# Reading side-chain swaps in a minibinder for a DUF4433 domain-containing protein

The binder covers a target surface where helices lie beside an exposed β-strand and neighbouring loops. The target is a DUF4433 domain-containing protein from the FCB group of bacteria, and the binder has 72 residues. Every structure and binding effect described here is computed, not measured.

Target sequence: MNLYHISNTPGIKLFEPRPAPSRSGAEGSMVWAIDREHLPNYLLPRDCPRVTFKQTEQSKGEDVERLIGSTTAERIIVVESGWVERILVEQIVLYTFDPAPFKLQDEGAGYWVSLEAVAPIAEEQILSPLTRLLQENVELRITPSLWQLREAVADSSLQFSIIRMGNAAPPPKGFISKYPVPT

Starting binder sequence: MSEEEIKKAFKAALKKVKVSEKARKALLESEIFKDNPEYVVVEVNGKKIKLSKDEFLKALSNNNVRLRFKKE

Predicted structure:
């Protein structure tokens, strides 16, 4: 099985371990990669905020009914309508790694890490992330704001990823979250 | 909701999709319109619909739109 990394930067010949963001709880320097199952979560411009979710065997039927509904898509990916311009124009680079130097860090998120520098075995420029995303078994949903959905998904029994929320539109006036953003 | 009603909602929202000419060109050159430059067949809110380039931009710019190419 291969592992993947999405970047804005073409031509990277060696990925060096880098410190994780201080709020991640991770320690030390690492190269991170994603497995094939979770790759669709990243087939968008790097900075694009998104909330993704899918059903698992442990998911409650009420959460599936409420958040997924009747679609047969394997995964739901939700973006903000304010990002349409950037989704259409920004490109990404897909790097492929041999899994050998990596260790599984988070099975639910499909997150793998290497403590050593890693050379990719392939590099692909993705000119249209939107096209590439819609070739996956996904349903793309559009919303003016991710904040209420983030709340609902974080409170659910679904498998989910919440990515780049720092770039999301400001929360609605008077919005209060059970899951506050760290300061 | 019928195809006609969905397209009427998109037409009513035509007042201004704020995307640049760069974004319109990127869409036209994308593989989304590879098979036919005039329209794409896509699932919108569970219904297969032919969308022109402008209608596709409207769909991306409208809330509560659900888009899918794959059927299962």
């Amino acid at each position: 099985m291969n592992l993947y990394h999405i970047s804005n930067t073409p031509g990277i010949k060696l990925f060096e371990p880098r410190p994780a963001p201080s709020r991640s709880g991770a320690e030390g320097s690492m190269v991170w990669a994603i497995d094939r199952e979770h790759l669709p979560n990243y087939l968008l411009p790097r900075d694009c905020p998104r909330v993704t979710f899918k059903q698992t065997e442990q998911s409650k039927g009420e959460d599936v009914e409420r958040l997924i509904g009747s679609t047969t898509a394997e995964r739901i990916i939700v973006v903000e309508s304010g990002w349409v311009e950037r989704i259409l124009v920004e490109q990404i680079v897909l790097y492929t790694f041999d899994p050998a130097p990596f260790k599984l860090q988070d099975e639910g998120a499909g997150y793998w890490v290497s403590l050593e520098a890693v050379a990719p075995i392939a590099e692909e420029q993705i000119l249209s992330p939107l096209t590439r995303l819609l070739q996956e078994n996904v349903e793309l949903r559009i919303t003016p704001s991710l904040w209420q959905l983030r709340e609902a998904v974080a409170d659910s029994s679904l498998q989910f990823s919440i990515i780049r929320m720092g770039n999301a539109a400001p929360p609605p006036k008077g919005f209060i979250s059970k899951y506050p953003v760290p300061t | 909701m019928s195809e006609e009603e969905i397209k009427k909602a998109f037409k009513a929202a035509l007042k201004k999709v704020k995307v640049s000419e760069k974004a319109r060109k990127a869409l036209l050159e994308s593989e989304i319109f590879k098979d036919n430059p005039e329209y794409v067949v896509v699932e919108v809110n569970g219904k297969k619909i032919k969308l022109s380039k402008d209608e596709f931009l409207k769909a991306l710019s409208n809330n509560n739109v659900r888009l899918r190419f794959k059927k299962e």

At the start, the binder's second and third helices rest against the target's helices, while its third strand pairs with the target's Leu140 and Ile142. Each variant carries swaps in the binder and is compared with the parent, the best design up to that point.

## Leu60Ile and Ser61Phe

Problem: How does predicted binding shift, if at all, with Leu60Ile and Ser61Phe?

Solution: It shifts upward, and this variant becomes the parent. In the third helix, Ile60 keeps leucine's contacts with the target's Val84, Leu88 and Leu130. Ser61 only grazed the target, whereas Phe61 lies against its Val84 and Glu85. Covering more nonpolar surface may help, but the swaps arrive together and second-helix contacts also rearrange, so neither earns sole credit.

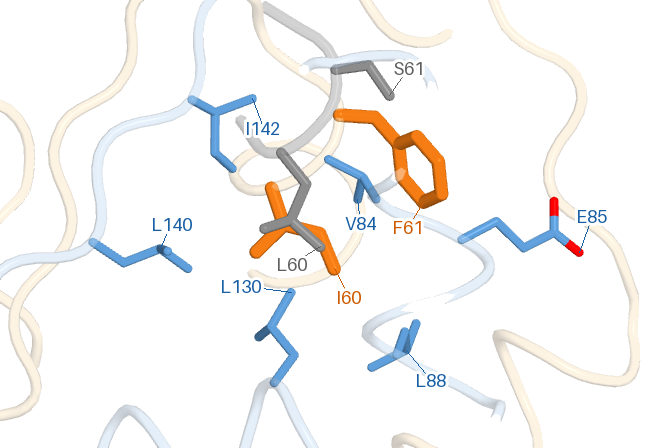
Leu60Ile and Ser61Phe near target Val84, Glu85, Leu88 and Leu130, with old side chains gray, new ones orange and target residues blue. In every panel, a dashed line is a polar contact in that particular model; the text goes by what most predictions agree on, which may be fewer bonds.

## Phe69Leu

Problem: Rate Phe69Leu: is it predicted to help, hurt or be neutral?

Solution: It helps, and is carried forward. On the third strand, Leu69 keeps the ring's contact with target Leu134 and adds Gln135. A smaller, flexible hydrophobic side chain may settle better against this helix, even though binder Ala23 and Phe56 each lose a contact.

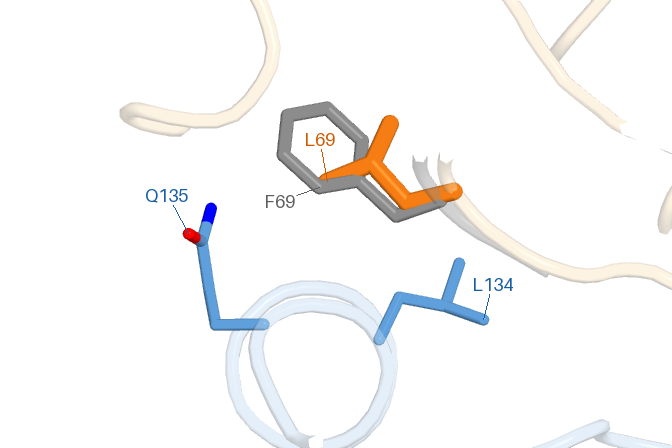
Phe69Leu beside target Leu134 and Gln135.

## Phe56Ile

Problem: Does predicted binding survive Phe56Ile intact?

Solution: Yes, it is about the same, and the parent stays. Phe56, in the third helix, touches target Leu134, while Ile56 has no lasting target contact. Binder Ala23, Leu27 and Phe61 now reach target Leu88 as Ala26 slips away, which may compensate.

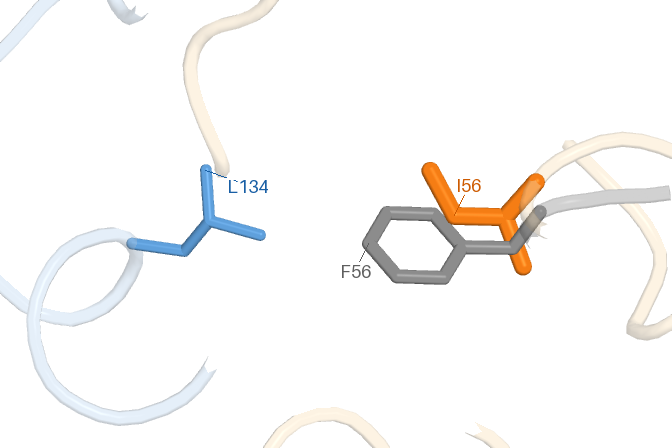
Phe56Ile with target Leu134.

## Asn64Phe and Arg68Lys

Problem: Would a variant with Asn64Phe and Arg68Lys be expected to lose grip on the target?

Solution: Yes, its predicted grip loosens greatly, so the parent stays. The binder's loop residue Asn64 hydrogen-bonds to target Thr143 and the backbone of Ile142; Phe64 merely brushes Ile142. On the third strand, Arg68 hydrogen-bonds to target Thr72 and Asn137, whereas Lys68 just rests against Thr72, Ala73, Val138 and Glu139. Lost hydrogen bonds at either position could be responsible.

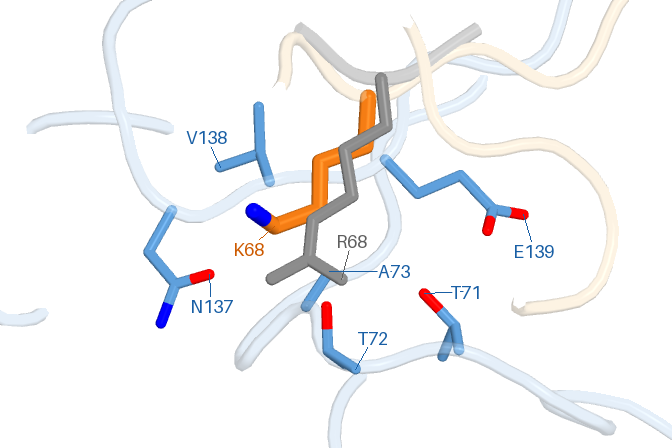
Arg68Lys among target Thr72, Ala73, Asn137, Val138 and Glu139.

## Phe61Trp and Arg68Lys

Problem: Which direction does predicted binding move with Phe61Trp and Arg68Lys?

Solution: Downward, and neither swap is kept. Lys68 again lacks arginine's hydrogen bonds. The bulkier Trp61 holds target Val84 and trades Glu85 for Leu88, while the binder's Ile60 loses Val84. This pair alone cannot show whether tryptophan costs anything.

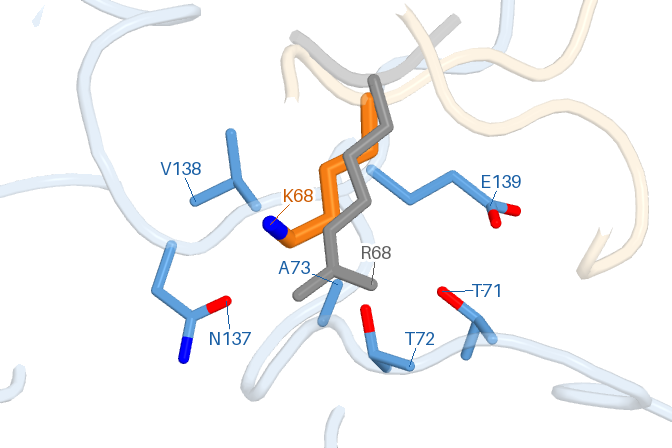
Arg68Lys near target Thr72, Ala73 and Asn137.

## Ser20Ala and Val65Ile

Problem: What shift in binding, if any, is predicted for Ser20Ala with Val65Ile?

Solution: A steep downward one, so the parent stays. Alanine lacks the hydroxyl through which the binder's loop residue Ser20 hydrogen-bonds to target Glu85. On the third strand, Ile65 keeps the backbone bond to target Ile142 but loses valine's side-chain packing there, perhaps because the extra carbon fits poorly. Either loss could matter.

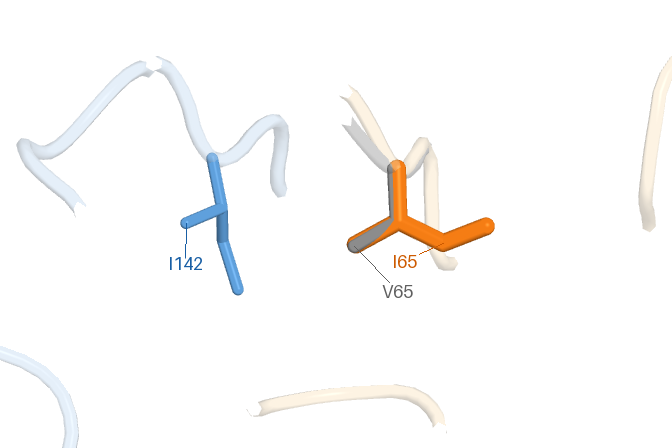
Val65Ile beside target Ile142.

## Arg68Trp

Problem: Is Arg68Trp expected to help, hurt or be neutral?

Solution: It hurts badly in the prediction and is dropped. Trp68 lies against target Ala73, Val138 and Glu139, but the hydrogen bonds to Thr72 and Asn137 vanish. A rigid ring seems a poor substitute for arginine's long reach and several hydrogen-bond donors at this polar site.

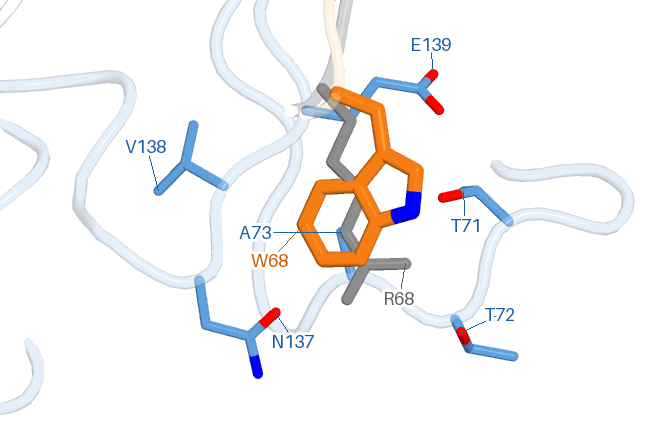
Arg68Trp among target Thr72, Ala73, Asn137, Val138 and Glu139.

## Arg68Lys

Problem: Does predicted binding come through Arg68Lys alone intact?

Solution: No, it weakens, and the parent stays. Lysine keeps the positive charge but loses the bonds to target Thr72 and Asn137, and new bonds from binder Glu43 to Thr72 do not make up for them. Arginine's branched guanidinium tip therefore seems to matter beyond its charge. This swap could account for the decline seen with Phe61Trp, while the steeper fall with Asn64Phe suggests an added cost at position 64.

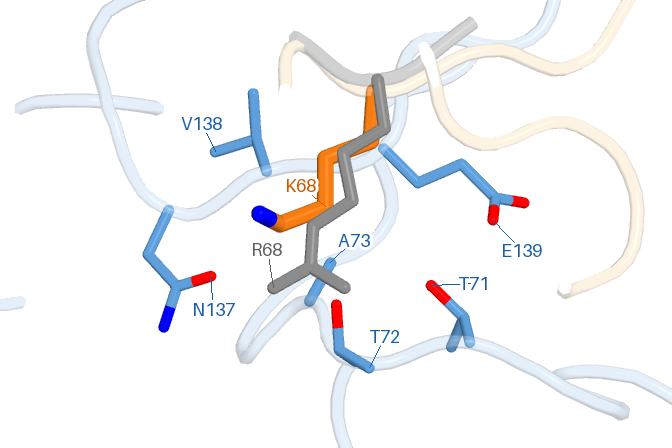
Arg68Lys with target Thr72, Asn137 and Glu139.

## Ser20Asn and Ile60Phe

Problem: With Ser20Asn and Ile60Phe, would the binder lose grip in the model?

Solution: Yes, its modelled grip loosens sharply, and both swaps are discarded. No reliable bound arrangement emerges, so the new contacts cannot be read. Phenylalanine may crowd the space Ile60 fills among target Val84, Leu88 and Leu130, or asparagine may be too long to copy serine's bond to target Glu85.

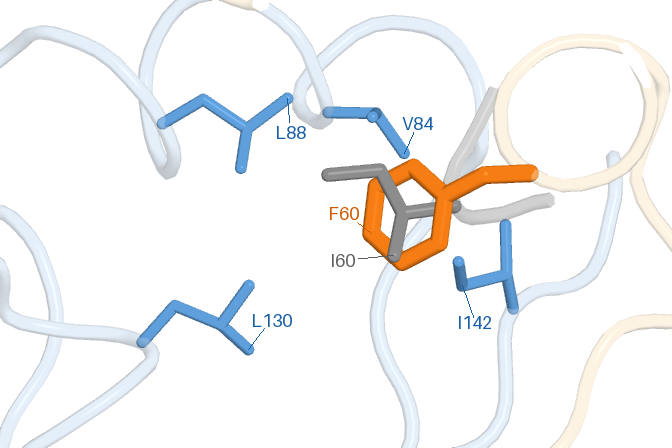
Ile60Phe near target Val84, Leu88, Leu130 and Ile142.

## Leu57Tyr and Ile60Asp

Problem: Which way does computed binding move with Leu57Tyr and Ile60Asp?

Solution: Far downward, leaving the parent in place. The binder's position on the target becomes uncertain. Aspartate would bury a charge in the hydrophobic patch that Ile60 covers, which is usually costly. Leu57, also in the third helix, only skims target Leu88, but a larger tyrosine there could contribute too.

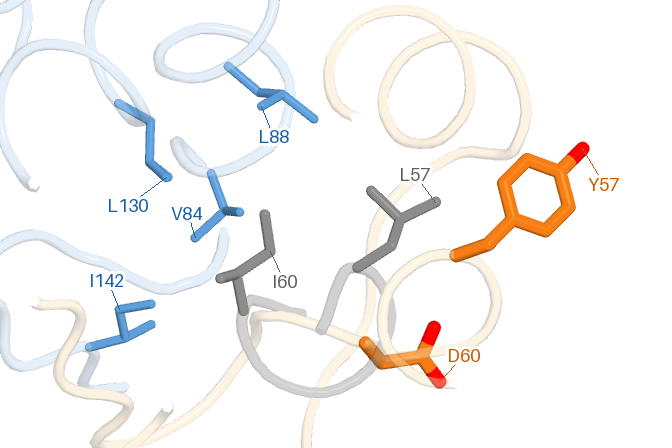
Ile60Asp and Leu57Tyr, laid onto the parent's pose, with target Val84, Leu88, Leu130 and Ile142.

## Asn64Leu and Arg68Val

Problem: How, if at all, do Asn64Leu and Arg68Val shift predicted binding?

Solution: It shifts far downward, and neither is kept. The model cannot place this variant with confidence. Both new side chains are nonpolar, so neither can make the parent's side-chain hydrogen bonds to target Thr143, Thr72 or Asn137. That fits the earlier losses at these positions without apportioning blame.

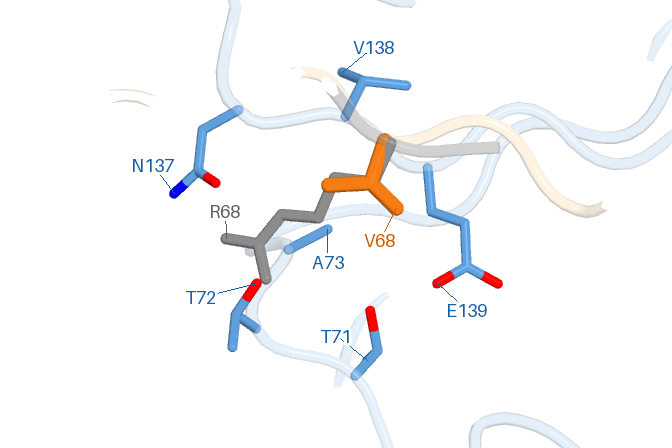
Arg68Val near target Thr72, Ala73 and Asn137.

## Leu27Gly and Phe61Leu

Problem: Rate the predicted effect of Leu27Gly with Phe61Leu: helpful, harmful or neutral?

Solution: Harmful, so the parent stays. Leu61 keeps target Val84 but no longer reaches Glu85, and binder Ile60 and Val65 also lose packing. Gly27 gives up leucine's faint touch on target Thr131 and may destabilize the second helix, as glycine often does. The two effects cannot be separated.

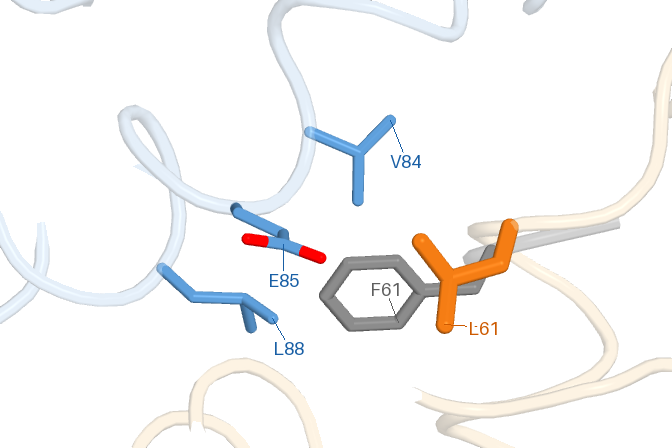
Phe61Leu beside target Val84, Glu85 and Leu88.

## Phe56Asn

Problem: Is binding predicted to survive Phe56Asn intact?

Solution: No, it weakens severely, and the swap is dropped. The contact with target Leu134 gives way to a complex too uncertain to interpret. Isoleucine is tolerated here without that contact, so the likelier need is for a hydrophobic side chain, perhaps to support the binder's own core.

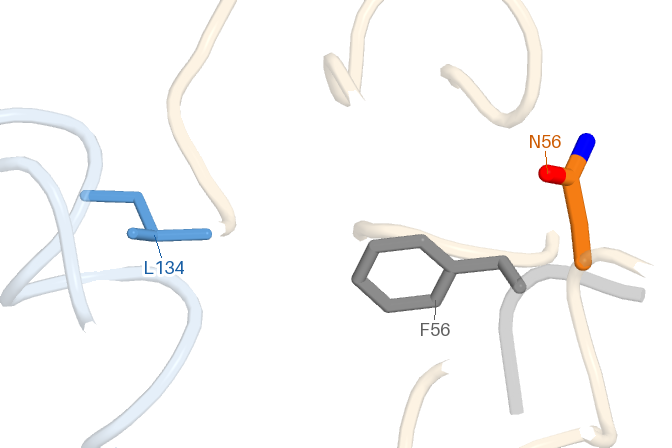
Phe56Asn with target Leu134.

## Glu31Asp and Glu43Asp

Problem: Would Glu31Asp and Glu43Asp loosen the binder's predicted grip?

Solution: No, it stays about the same, and the parent is retained. Binder loop residue 31 hardly meets target Gln135 in either form. On the first strand, the shorter Asp43 withdraws from the like-charged target Glu139 with no evident benefit. Both positions appear peripheral.

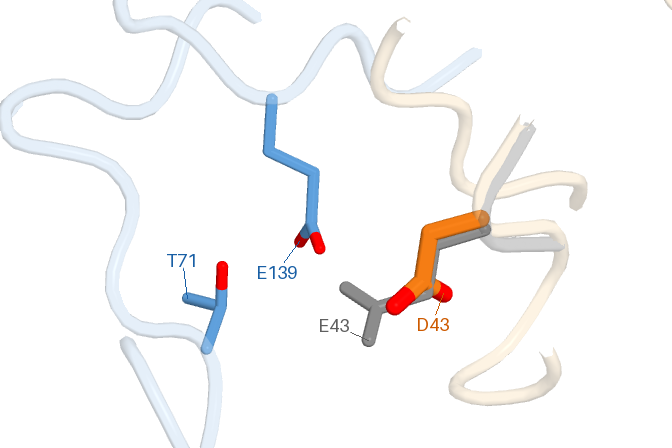
Glu43Asp near target Thr71 and Glu139.

## Asn63Gly and Leu67Ile

Problem: In which direction do Asn63Gly and Leu67Ile move predicted binding?

Solution: Upward, and this variant becomes the parent. Ile67 keeps the backbone bond to target Leu140 and adds side-chain packing against it; β-branched residues also suit strands. Gly63 gives up asparagine's hydrogen bond to target Ser81 and its packing on Pro144, but may let the loop turn more easily. Binder Phe56 and Ile60 gain contacts with target Leu130 and Ile142, respectively. The credit belongs to the pair.

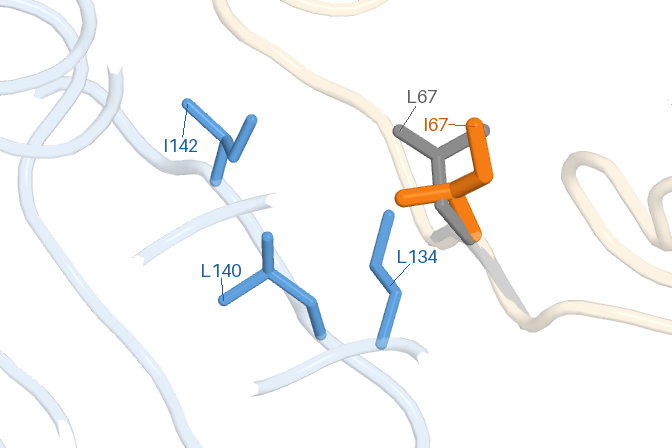
Leu67Ile among target Leu134, Leu140 and Ile142.

## Arg66Lys

Problem: What happens to predicted binding, if anything, with Arg66Lys?

Solution: It shifts far downward, and the parent stays. At this third-strand position, both side chains lie against target Glu139 and Arg141, close to the latter's positive charge. The contacts do not explain the loss.

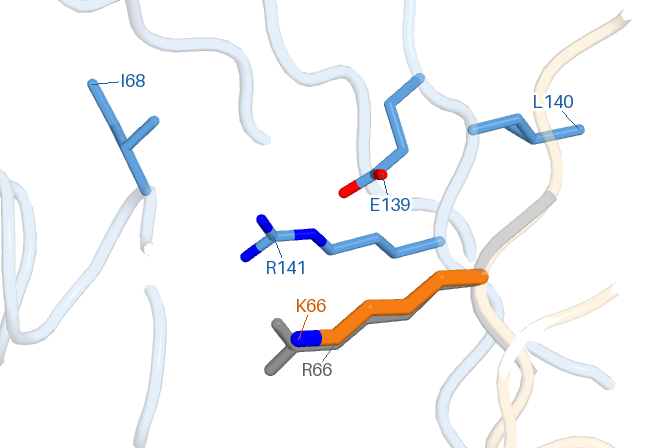
Arg66Lys beside target Glu139, Leu140 and Arg141.

## The final design

The best design overall carries Leu60Ile, Ser61Phe, Asn63Gly, Leu67Ile and Phe69Leu. It is predicted to bind far better than the start, with a confidently modelled interface.

Final binder sequence: MSEEEIKKAFKAALKKVKVSEKARKALLESEIFKDNPEYVVVEVNGKKIKLSKDEFLKAIFNGNVRIRLKKE

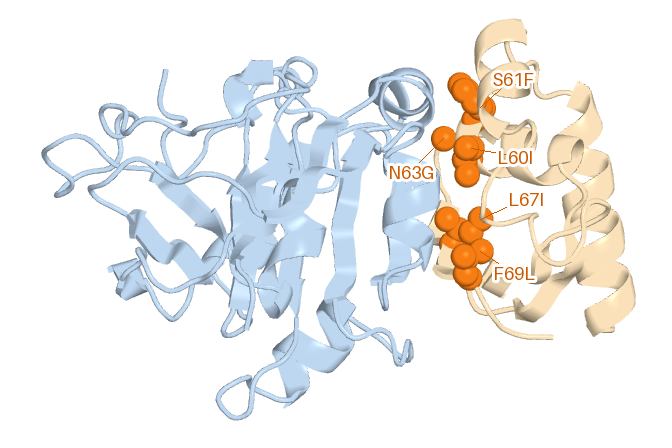
The whole final complex, with the target pale blue, the binder pale orange and side chains that differ from the start as orange spheres.

## What this target wants

The predictions favor hydrophobic cover for the target's Val84, Leu88, Leu130 and Leu134. The binder supplies it with isoleucine at 60, phenylalanine at 61, leucine at 69, and phenylalanine at 56, where isoleucine also serves. They favor strand pairing through binder Val65 and Ile67 with target Ile142 and Leu140, preceded by Gly63 and Asn64, although those choices are tested only in pairs.

At the polar edges, the predictions favor binder Arg68 for hydrogen bonds to target Thr72 and Asn137, Arg66 alongside target Glu139 and Arg141, and, less certainly, Ser20 facing target Glu85.

The clearest things to avoid are lysine in place of either arginine, tryptophan at 68 and asparagine at 56. Paired swaps also caution against charge or an aromatic ring at 60, nonpolar residues at 64 and glycine at 27.